Researcher: The target is TBC1 domain family member 7 from Obtectomera, with this sequence: MTDERNFRSSYYEKVGCRGVEEKKSLEILMKEKPWDRVKLKQFCLRFTVPAAYRNLVWKVLLDILPVYTDSHEYVMEQRTDQYNDLLYAAEMLDRVSKTTPRSEVLLAMWLLELEERKPPNFPDSNICSANTFIPIANTLYKLCDSEVDVYWICKRLTEIVKSMQKDLPKLREAFQTMLEKEDADLYK

The starting design is a 67-residue minibinder: SERRRERRLARILIRFARQVVRENEDLDDDILDFFRIMAAMFDDDDDDDDEEVPEAIRPLLDLFTPN

Here is the predicted structure of the unmutated complex.
Amino acid sequence: MTDERNFRSSYYEKVGCRGVEEKKSLEILMKEKPWDRVKLKQFCLRFTVPAAYRNLVWKVLLDILPVYTDSHEYVMEQRTDQYNDLLYAAEMLDRVSKTTPRSEVLLAMWLLELEERKPPNFPDSNICSANTFIPIANTLYKLCDSEVDVYWICKRLTEIVKSMQKDLPKLREAFQTMLEKEDADLYK
Amino acid sequence: SERRRERRLARILIRFARQVVRENEDLDDDILDFFRIMAAMFDDDDDDDDEEVPEAIRPLLDLFTPN
Repeated sequence: MTDERNFRSSYYEKVGCRGVEEKKSLEILMKEKPWDRVKLKQFCLRFTVPAAYRNLVWKVLLDILPVYTDSHEYVMEQRTDQYNDLLYAAEMLDRVSKTTPRSEVLLAMWLLELEERKPPNFPDSNICSANTFIPIANTLYKLCDSEVDVYWICKRLTEIVKSMQKDLPKLREAFQTMLEKEDADLYK
Repeated sequence: SERRRERRLARILIRFARQVVRENEDLDDDILDFFRIMAAMFDDDDDDDDEEVPEAIRPLLDLFTPN
């Protein structure tokens, strides 16, 4: 008898087929109403998400879209409207021009949104975010067909990077340990 | 070459991201989702040996490297 815990571990171990079987397995998960986030997270860890579904799965994992698939069209309309309002505002406030690189346009939109949500004279930690936002956006442009998706996914990823600051010492220790193991195998 | 080194670093980040998700269930779900997506984002460059390395590799390496 299989419960959710056993399904998480057992299903992915048993469905280790490549290519076509991975796509079929994801499509079965995507037929559930609503989607099961736990199953999706386990799928993403063990298998490569097919390019046809990648944006959609990431948007659900990042809380850009809900697990209730009937609302996806409506929610994406709202996300697109918000995107267009920010772009228009960035253009009207002269934060961007016709020659501004696209990832920098998206950054300007995100910074403008932060200004609208925070009081004036708030200490500006957003400069550090540009070092993360821009390269992530440029990477996403190669994976996404829609600038709206690039904006929302990049925004969420960058927000999470900011929120993990308290966890960084632990994560850095773990990373250093892994590097030392790799160095013994790769170095000198 | 420089691309070869960067590709090795990308593979290390992918392995790290997967390890974080498996070994740190006490982290916030958002943080774990970030690492799930990061591993997928770098793994899906067609893994063609002569392809460009994603731009996000270096900033994320810097984030997890002490100092």

Where does it sit?

Modeller: It lays three helices against a mostly helical site. Binder helix 1 covers target Leu171, Phe175 and Met178. Helix 2 meets target Trp58, Leu62 and the nonpolar face from Leu157 to Met164, with salt bridges to target Lys41 and Arg156. Helix 3 reaches target Pro135, Asn138 and Thr139, as well as Leu168 and Phe175. All structures and outcomes here are computed rather than measured, with each effect based on how a predicted interface scores.

Researcher: The first trial makes the binder mutations Arg22→Glu and Pro59→His. What happens?

Modeller: The pair ranks higher than the start and becomes the current lead. His59 keeps proline's contact with target Pro135 and adds hydrogen bonds to Thr132 and the Asn131 backbone, while Glu22 sits more closely against target Leu45. The new bonds may outweigh the loss of polar contacts with target Lys170, but neither mutation can be credited alone.

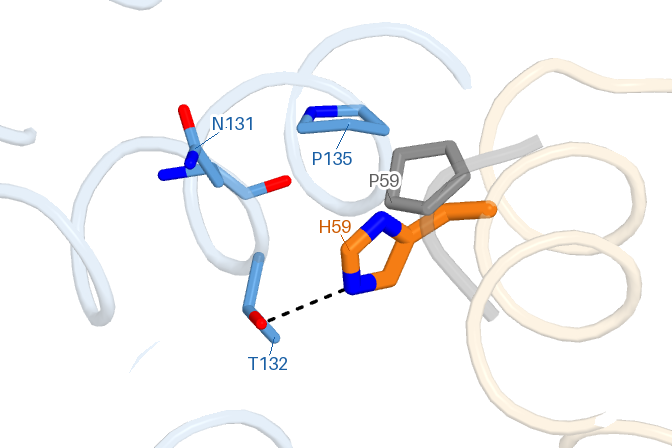
Pro59→His beside target Asn131, Thr132 and Pro135, with the old side chain gray, the new one orange and target residues blue. The close-ups each come from a single predicted structure, whose polar contacts are dashed; the description keeps to bonds found in a majority of the models.

Researcher: What about Leu9→Lys with Asp43→Glu?

Modeller: They are predicted to be tolerated, but without a gain they are not carried forward. Lys9 touches target Leu186 as leucine does, plausibly through its long carbon chain. Neither acid at binder position 43 holds a lasting contact.

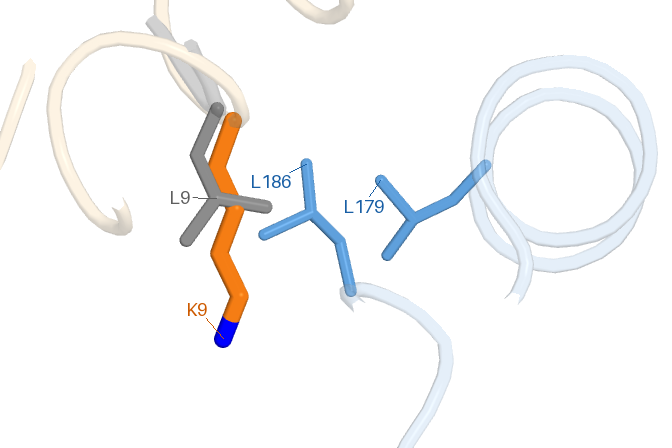
Leu9→Lys with target Leu179 and Leu186.

Researcher: And Phe34→Leu with Leu63→Met?

Modeller: The design ranks about level, so the current lead stays. The smaller Leu34 gives up target Leu157 but retains Ile160, Val161 and Met164, while Met63 adds contact with target Val161 and Leu168. Gains and losses may offset each other.

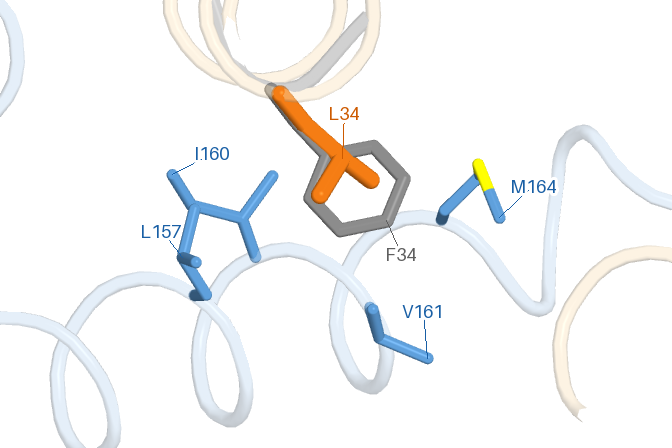
Phe34→Leu with target Leu157, Ile160, Val161 and Met164.

Researcher: How do Ile37→Glu and Asp48→Asn fare?

Modeller: They are predicted to be damaging and are dropped. Binder Ile37 nestles among target Trp58, Leu62 and Leu157. Glutamate occupies the same place and hydrogen-bonds to Trp58, but burying a charge probably costs more than that bond returns. Binder position 48 stays off the target, making it the less likely cause.

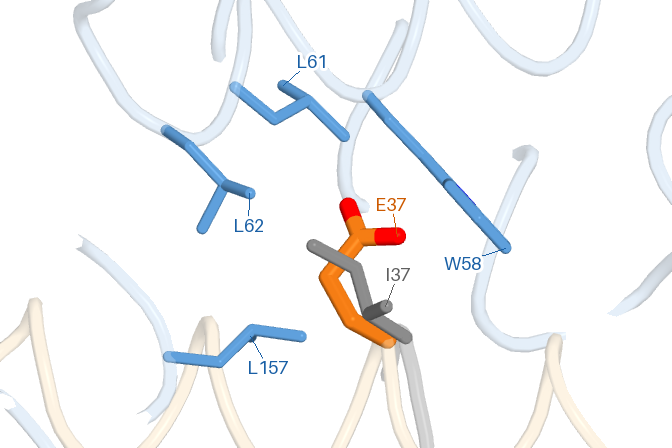
Ile37→Glu among target Trp58, Leu61, Leu62 and Leu157.

Researcher: What of Glu22→Gln, Arg36→Tyr and His59→Ser together?

Modeller: The calculation is indifferent, and the current lead stands. Tyr36 trades arginine's like-charge neighbor, target Lys41, for target Cys44 and Leu61. Ser59 keeps the bond to the target's Asn131 backbone but loses Thr132, and Gln22 only grazes target Leu45. Any relief of repulsion may be balanced by those losses.

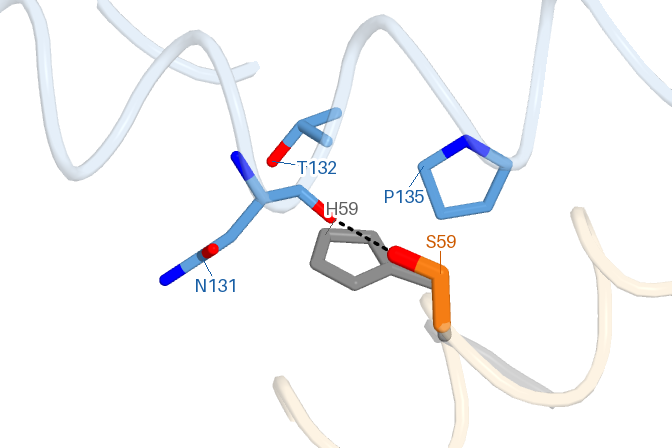
His59→Ser beside target Asn131, Thr132 and Pro135.

Researcher: What follows from Phe34→Leu, Met41→Ile and Asp44→Leu?

Modeller: This set is computed to be favorable, and all three join the current lead. Where Asp44 has no stable partner, Leu44 reaches target Arg54 and Leu143. Leu34 covers the same target residues as phenylalanine, and Ile41 keeps target Trp58 while releasing Leu140. The added nonpolar contact from Leu44 is a plausible contributor, though the trial does not isolate it.

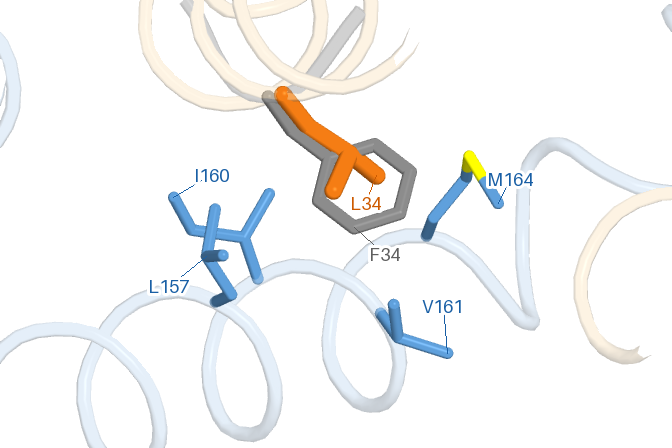
Phe34→Leu against target Leu157, Ile160, Val161 and Met164.

Researcher: How about Leu9→Glu, Phe16→Met and Ala40→Arg?

Modeller: That design ranks far lower and is discarded. Glu9 loosens the contact with target Leu179, and Met16 loses target Leu171. Arg40 hydrogen-bonds to the backbone of target Cys44 and Leu45, yet its helix loses contacts with target Ile136, Leu143 and Met164. Arginine's bulk may displace that helix, or glutamate may suit its nonpolar surroundings poorly.

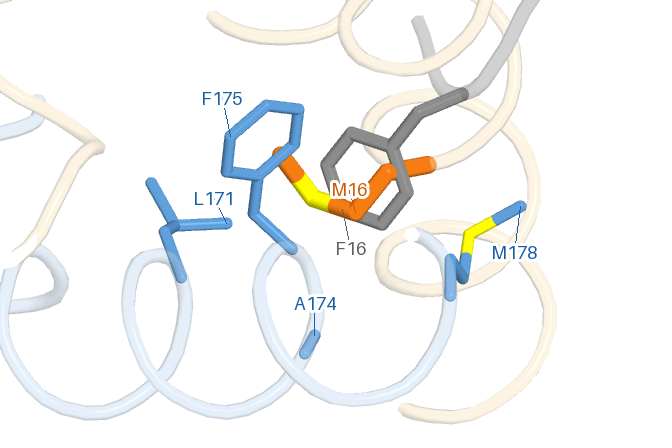
Phe16→Met with target Leu171, Ala174, Phe175 and Met178.

Researcher: And Asp46→Gly, Phe64→Met and Pro66→Gly?

Modeller: These are computed to be neutral and are not kept. Met64 holds target Leu171 and Phe175 and exchanges Leu168 for Met164, suggesting that a flexible nonpolar chain can replace the ring. Gly66 retains little of proline's contact with target Arg172, and binder position 46 has no partner either way.

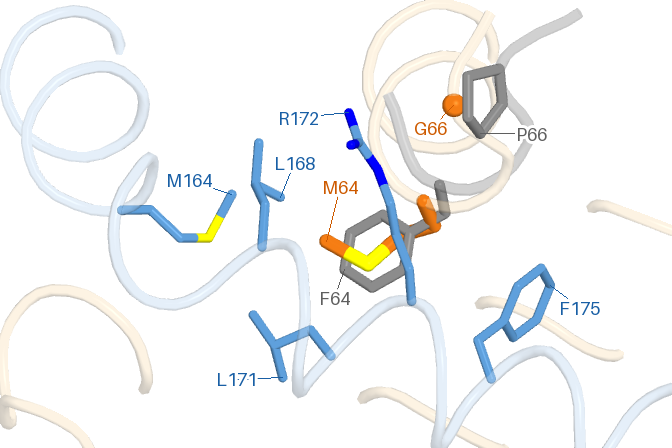
Phe64→Met and Pro66→Gly with target Met164, Leu168, Leu171, Arg172 and Phe175.

Researcher: What if Phe64→Met comes with Asp43→Glu?

Modeller: The ranking hardly moves, leaving the current lead in place. Met64 again keeps target Leu171 and Phe175 without Leu168. Glu43 gains a hydrogen bond to target Thr48, with no evident net benefit.

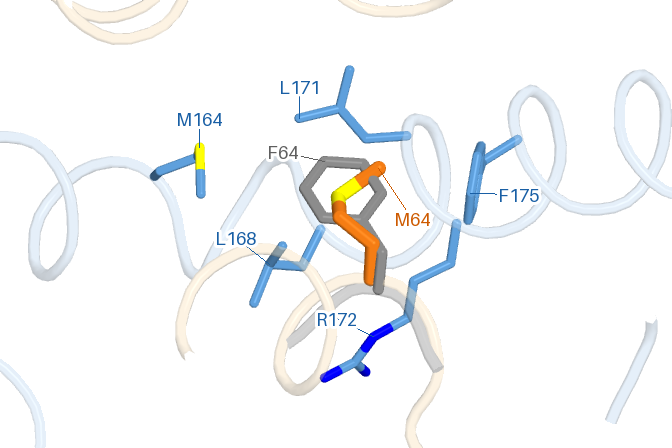
Phe64→Met near target Leu168, Leu171 and Phe175.

Researcher: And Phe64→Met with His59→Leu?

Modeller: This pair is predicted to be tolerated, though it is not adopted. Met64 behaves as before. Leu59 gives up histidine's hydrogen bonds and rests against target Thr132 and Ile136, so nonpolar contact may substitute for polar bonding here.

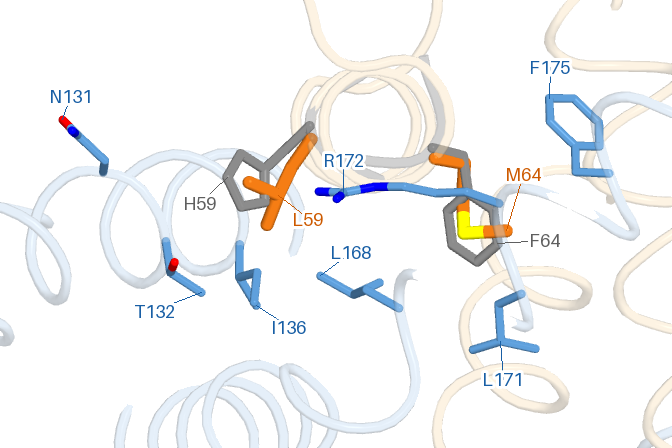
Phe64→Met and His59→Leu with target Asn131, Thr132, Ile136, Leu171 and Phe175.

Researcher: What do Ala17→Met, Asp43→Glu and Pro66→Gly do?

Modeller: They rank alongside the current lead and do not replace it. Binder positions 17 and 43 form no persistent target contact before or after. Gly66 again slips away from target Arg172, suggesting that this contact matters little.

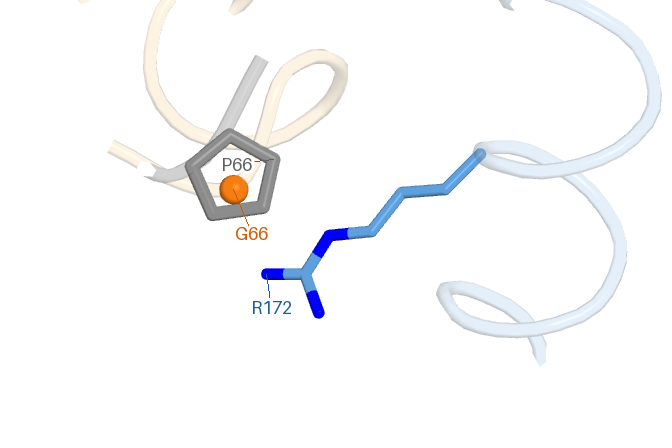
Pro66→Gly beside target Arg172.

Researcher: How does Leu27→Glu with Asp33→Glu compare?

Modeller: It is neither favored nor disfavored, so nothing is carried forward. Glu27 loses leucine's contact with target Asp167. Glu33 preserves the salt bridge to target Lys41 and also lies against it, so either acid seems to serve.

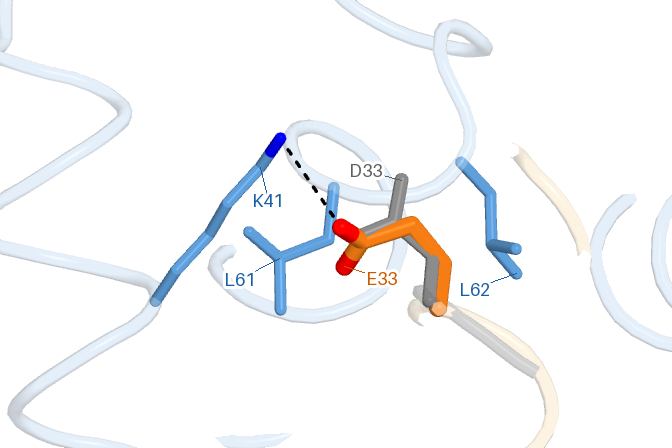
Asp33→Glu with target Lys41, Leu61 and Leu62.

Researcher: What about Leu34→Tyr and Leu63→Trp?

Modeller: The pair is computed to be neutral, and the current lead remains. Tyr34 covers the same patch as leucine. Trp63 keeps the backbone hydrogen bond to target Arg172 and spreads across Val161, Met164, Gln165 and Leu168. There appears to be room for large rings, though contacts lost elsewhere may cancel any gain.

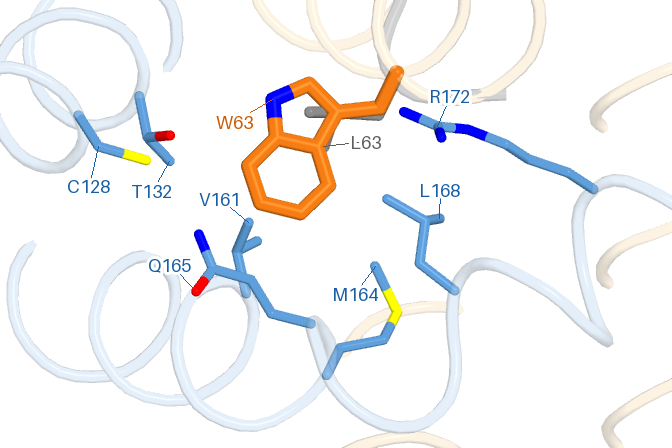
Leu63→Trp with target Val161, Met164, Gln165, Leu168 and Arg172.

Researcher: And Phe16→Ile with Glu55→Gln?

Modeller: The calculation disfavors them, and they are set aside. Gln55 reproduces glutamate's contacts with target Pro135, Asn138 and Thr139, which points toward the other mutation. Ile16 leaves target Leu171 and Ala174 for Leu179 and Glu182, and its short, branched shape may fill the ring's place poorly.

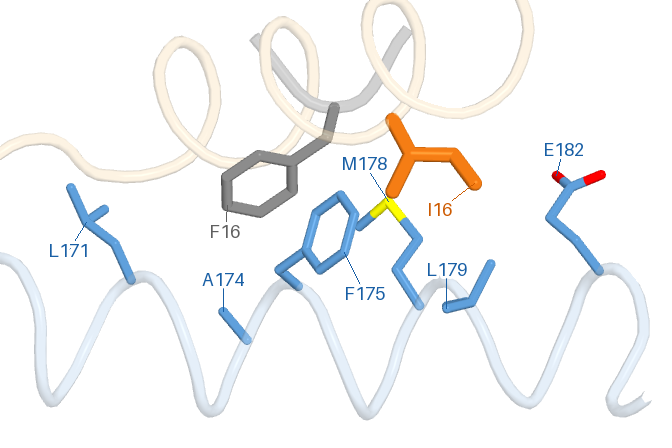
Phe16→Ile with target Leu171, Ala174, Phe175, Met178, Leu179 and Glu182.

Researcher: What comes of Leu9→Val, Phe16→Met and Glu25→Met?

Modeller: They are predicted to be tolerated, without displacing the current lead. Val9 only brushes target Leu179, and Met25 finds a new partner in target Lys170. Met16 loses target Leu171 but, unlike isoleucine, keeps Ala174 along with Phe175 and Met178. This suggests that the earlier large drop owes more to Leu9→Glu, Ala40→Arg or the combination than to methionine alone.

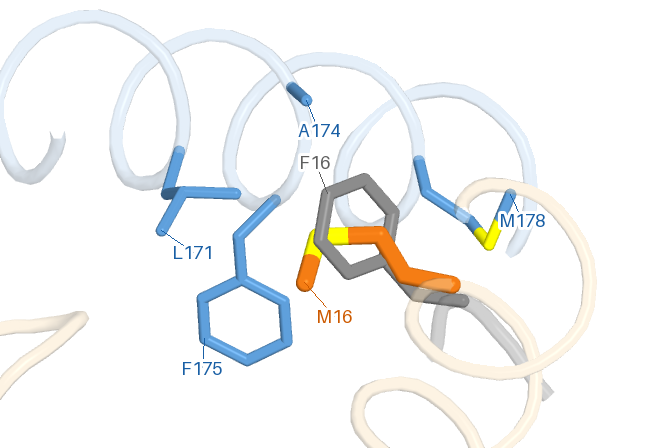
Phe16→Met against target Leu171, Ala174, Phe175 and Met178.

Researcher: How do Ile12→Thr, Glu22→Asn and Glu25→Gln fare?

Modeller: They rank about the same and are not retained. Thr12 keeps target Leu179 and trades Met178 and Glu182 for Phe175, so a smaller side chain seems to fit. Asn22 draws back from target Leu45, and binder position 25 stays unengaged.

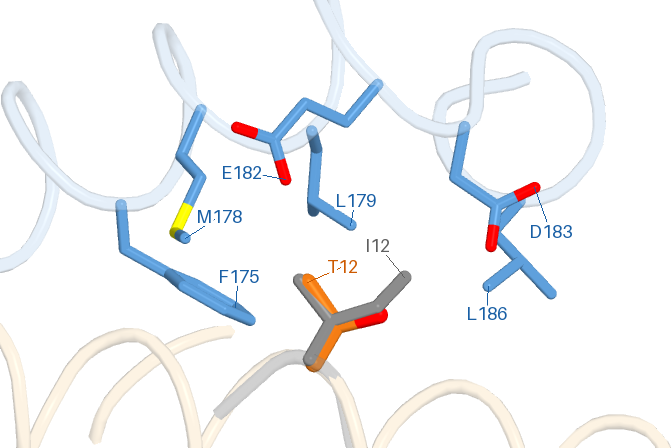
Ile12→Thr with target Phe175, Met178, Leu179 and Glu182.

Researcher: And Ala40→Gly, Asp45→Ser and Pro66→Gly?

Modeller: No clear change is predicted, so the current lead holds. Gly40 loses alanine's faint contact with target Trp58, Gly66 scarcely reaches target Arg172, and binder position 45 remains without a partner. These side chains appear to contribute little.

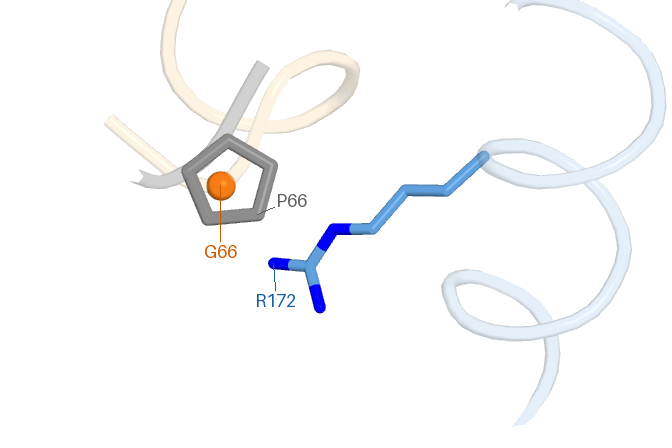
Pro66→Gly near target Arg172.

Researcher: What about Leu34→Phe, Ile41→Met and His59→Ala?

Modeller: The set is computed to be unfavorable and is dropped. Ala59 keeps target Pro135 but loses the hydrogen bonds to Asn131 and Thr132. Serine keeps a bond there and leucine reaches target Ile136, so alanine may simply offer too little. Phe34 retains leucine's partners and Met41 regains target Leu140, but binder Leu44 loses target Arg54, so the two reversions may also contribute.

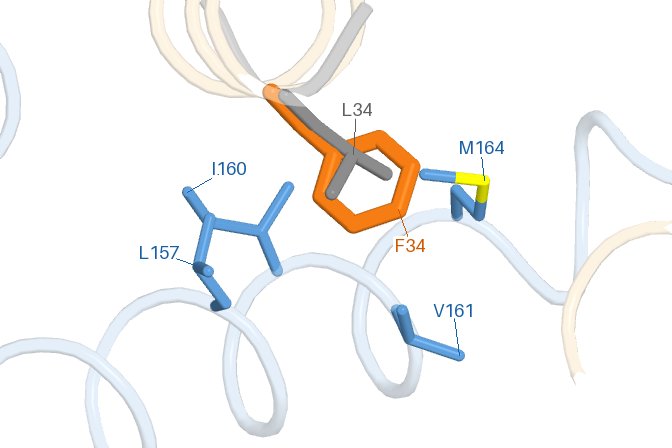
Leu34→Phe with target Leu157, Ile160, Val161 and Met164.

Researcher: Which design is best overall?

Modeller: The one carrying Arg22→Glu, Phe34→Leu, Met41→Ile, Asp44→Leu and Pro59→His. It ranks higher than the start, and its interface is predicted with confidence. Its sequence is: SERRRERRLARILIRFARQVVEENEDLDDDILDLFRIMAAIFDLDDDDDDEEVPEAIRHLLDLFTPN

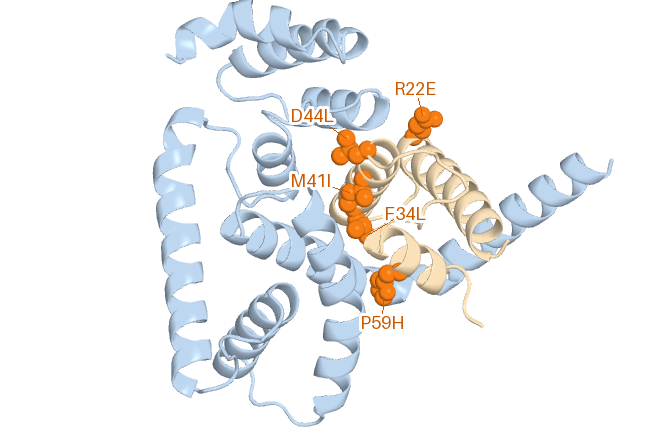
The whole final complex, with the target pale blue, the binder pale orange and side chains that differ from the start as orange spheres.

Researcher: So what does this target want from a binder?

Modeller: The predictions favor broad nonpolar coverage with polar contacts at its edges, though the grouped mutations make each position's role an inference. At the center, they favor binder Ile37 against target Trp58, Leu62 and Leu157, and phenylalanine or methionine at binder positions 16 and 64 around target Phe175. Binder position 34 accepts leucine or an aromatic ring, and the best design combines Leu34 with Ile41 and Leu44, the last reaching target Arg54 and Leu143.

At the edges, the favored design has His59 bonding to target Asn131 and Thr132, although serine and leucine are tolerated there. Either acid at binder position 33 pairs with target Lys41. Extra contacts at binder positions 25, 43 and 63 bring no clear predicted gain.

The binder changes to avoid are those most suspect in the lower-ranking designs: a buried charge at 37, isoleucine at 16, glutamate at 9 together with arginine at 40, and alanine at 59 together with a return to Phe34 and Met41.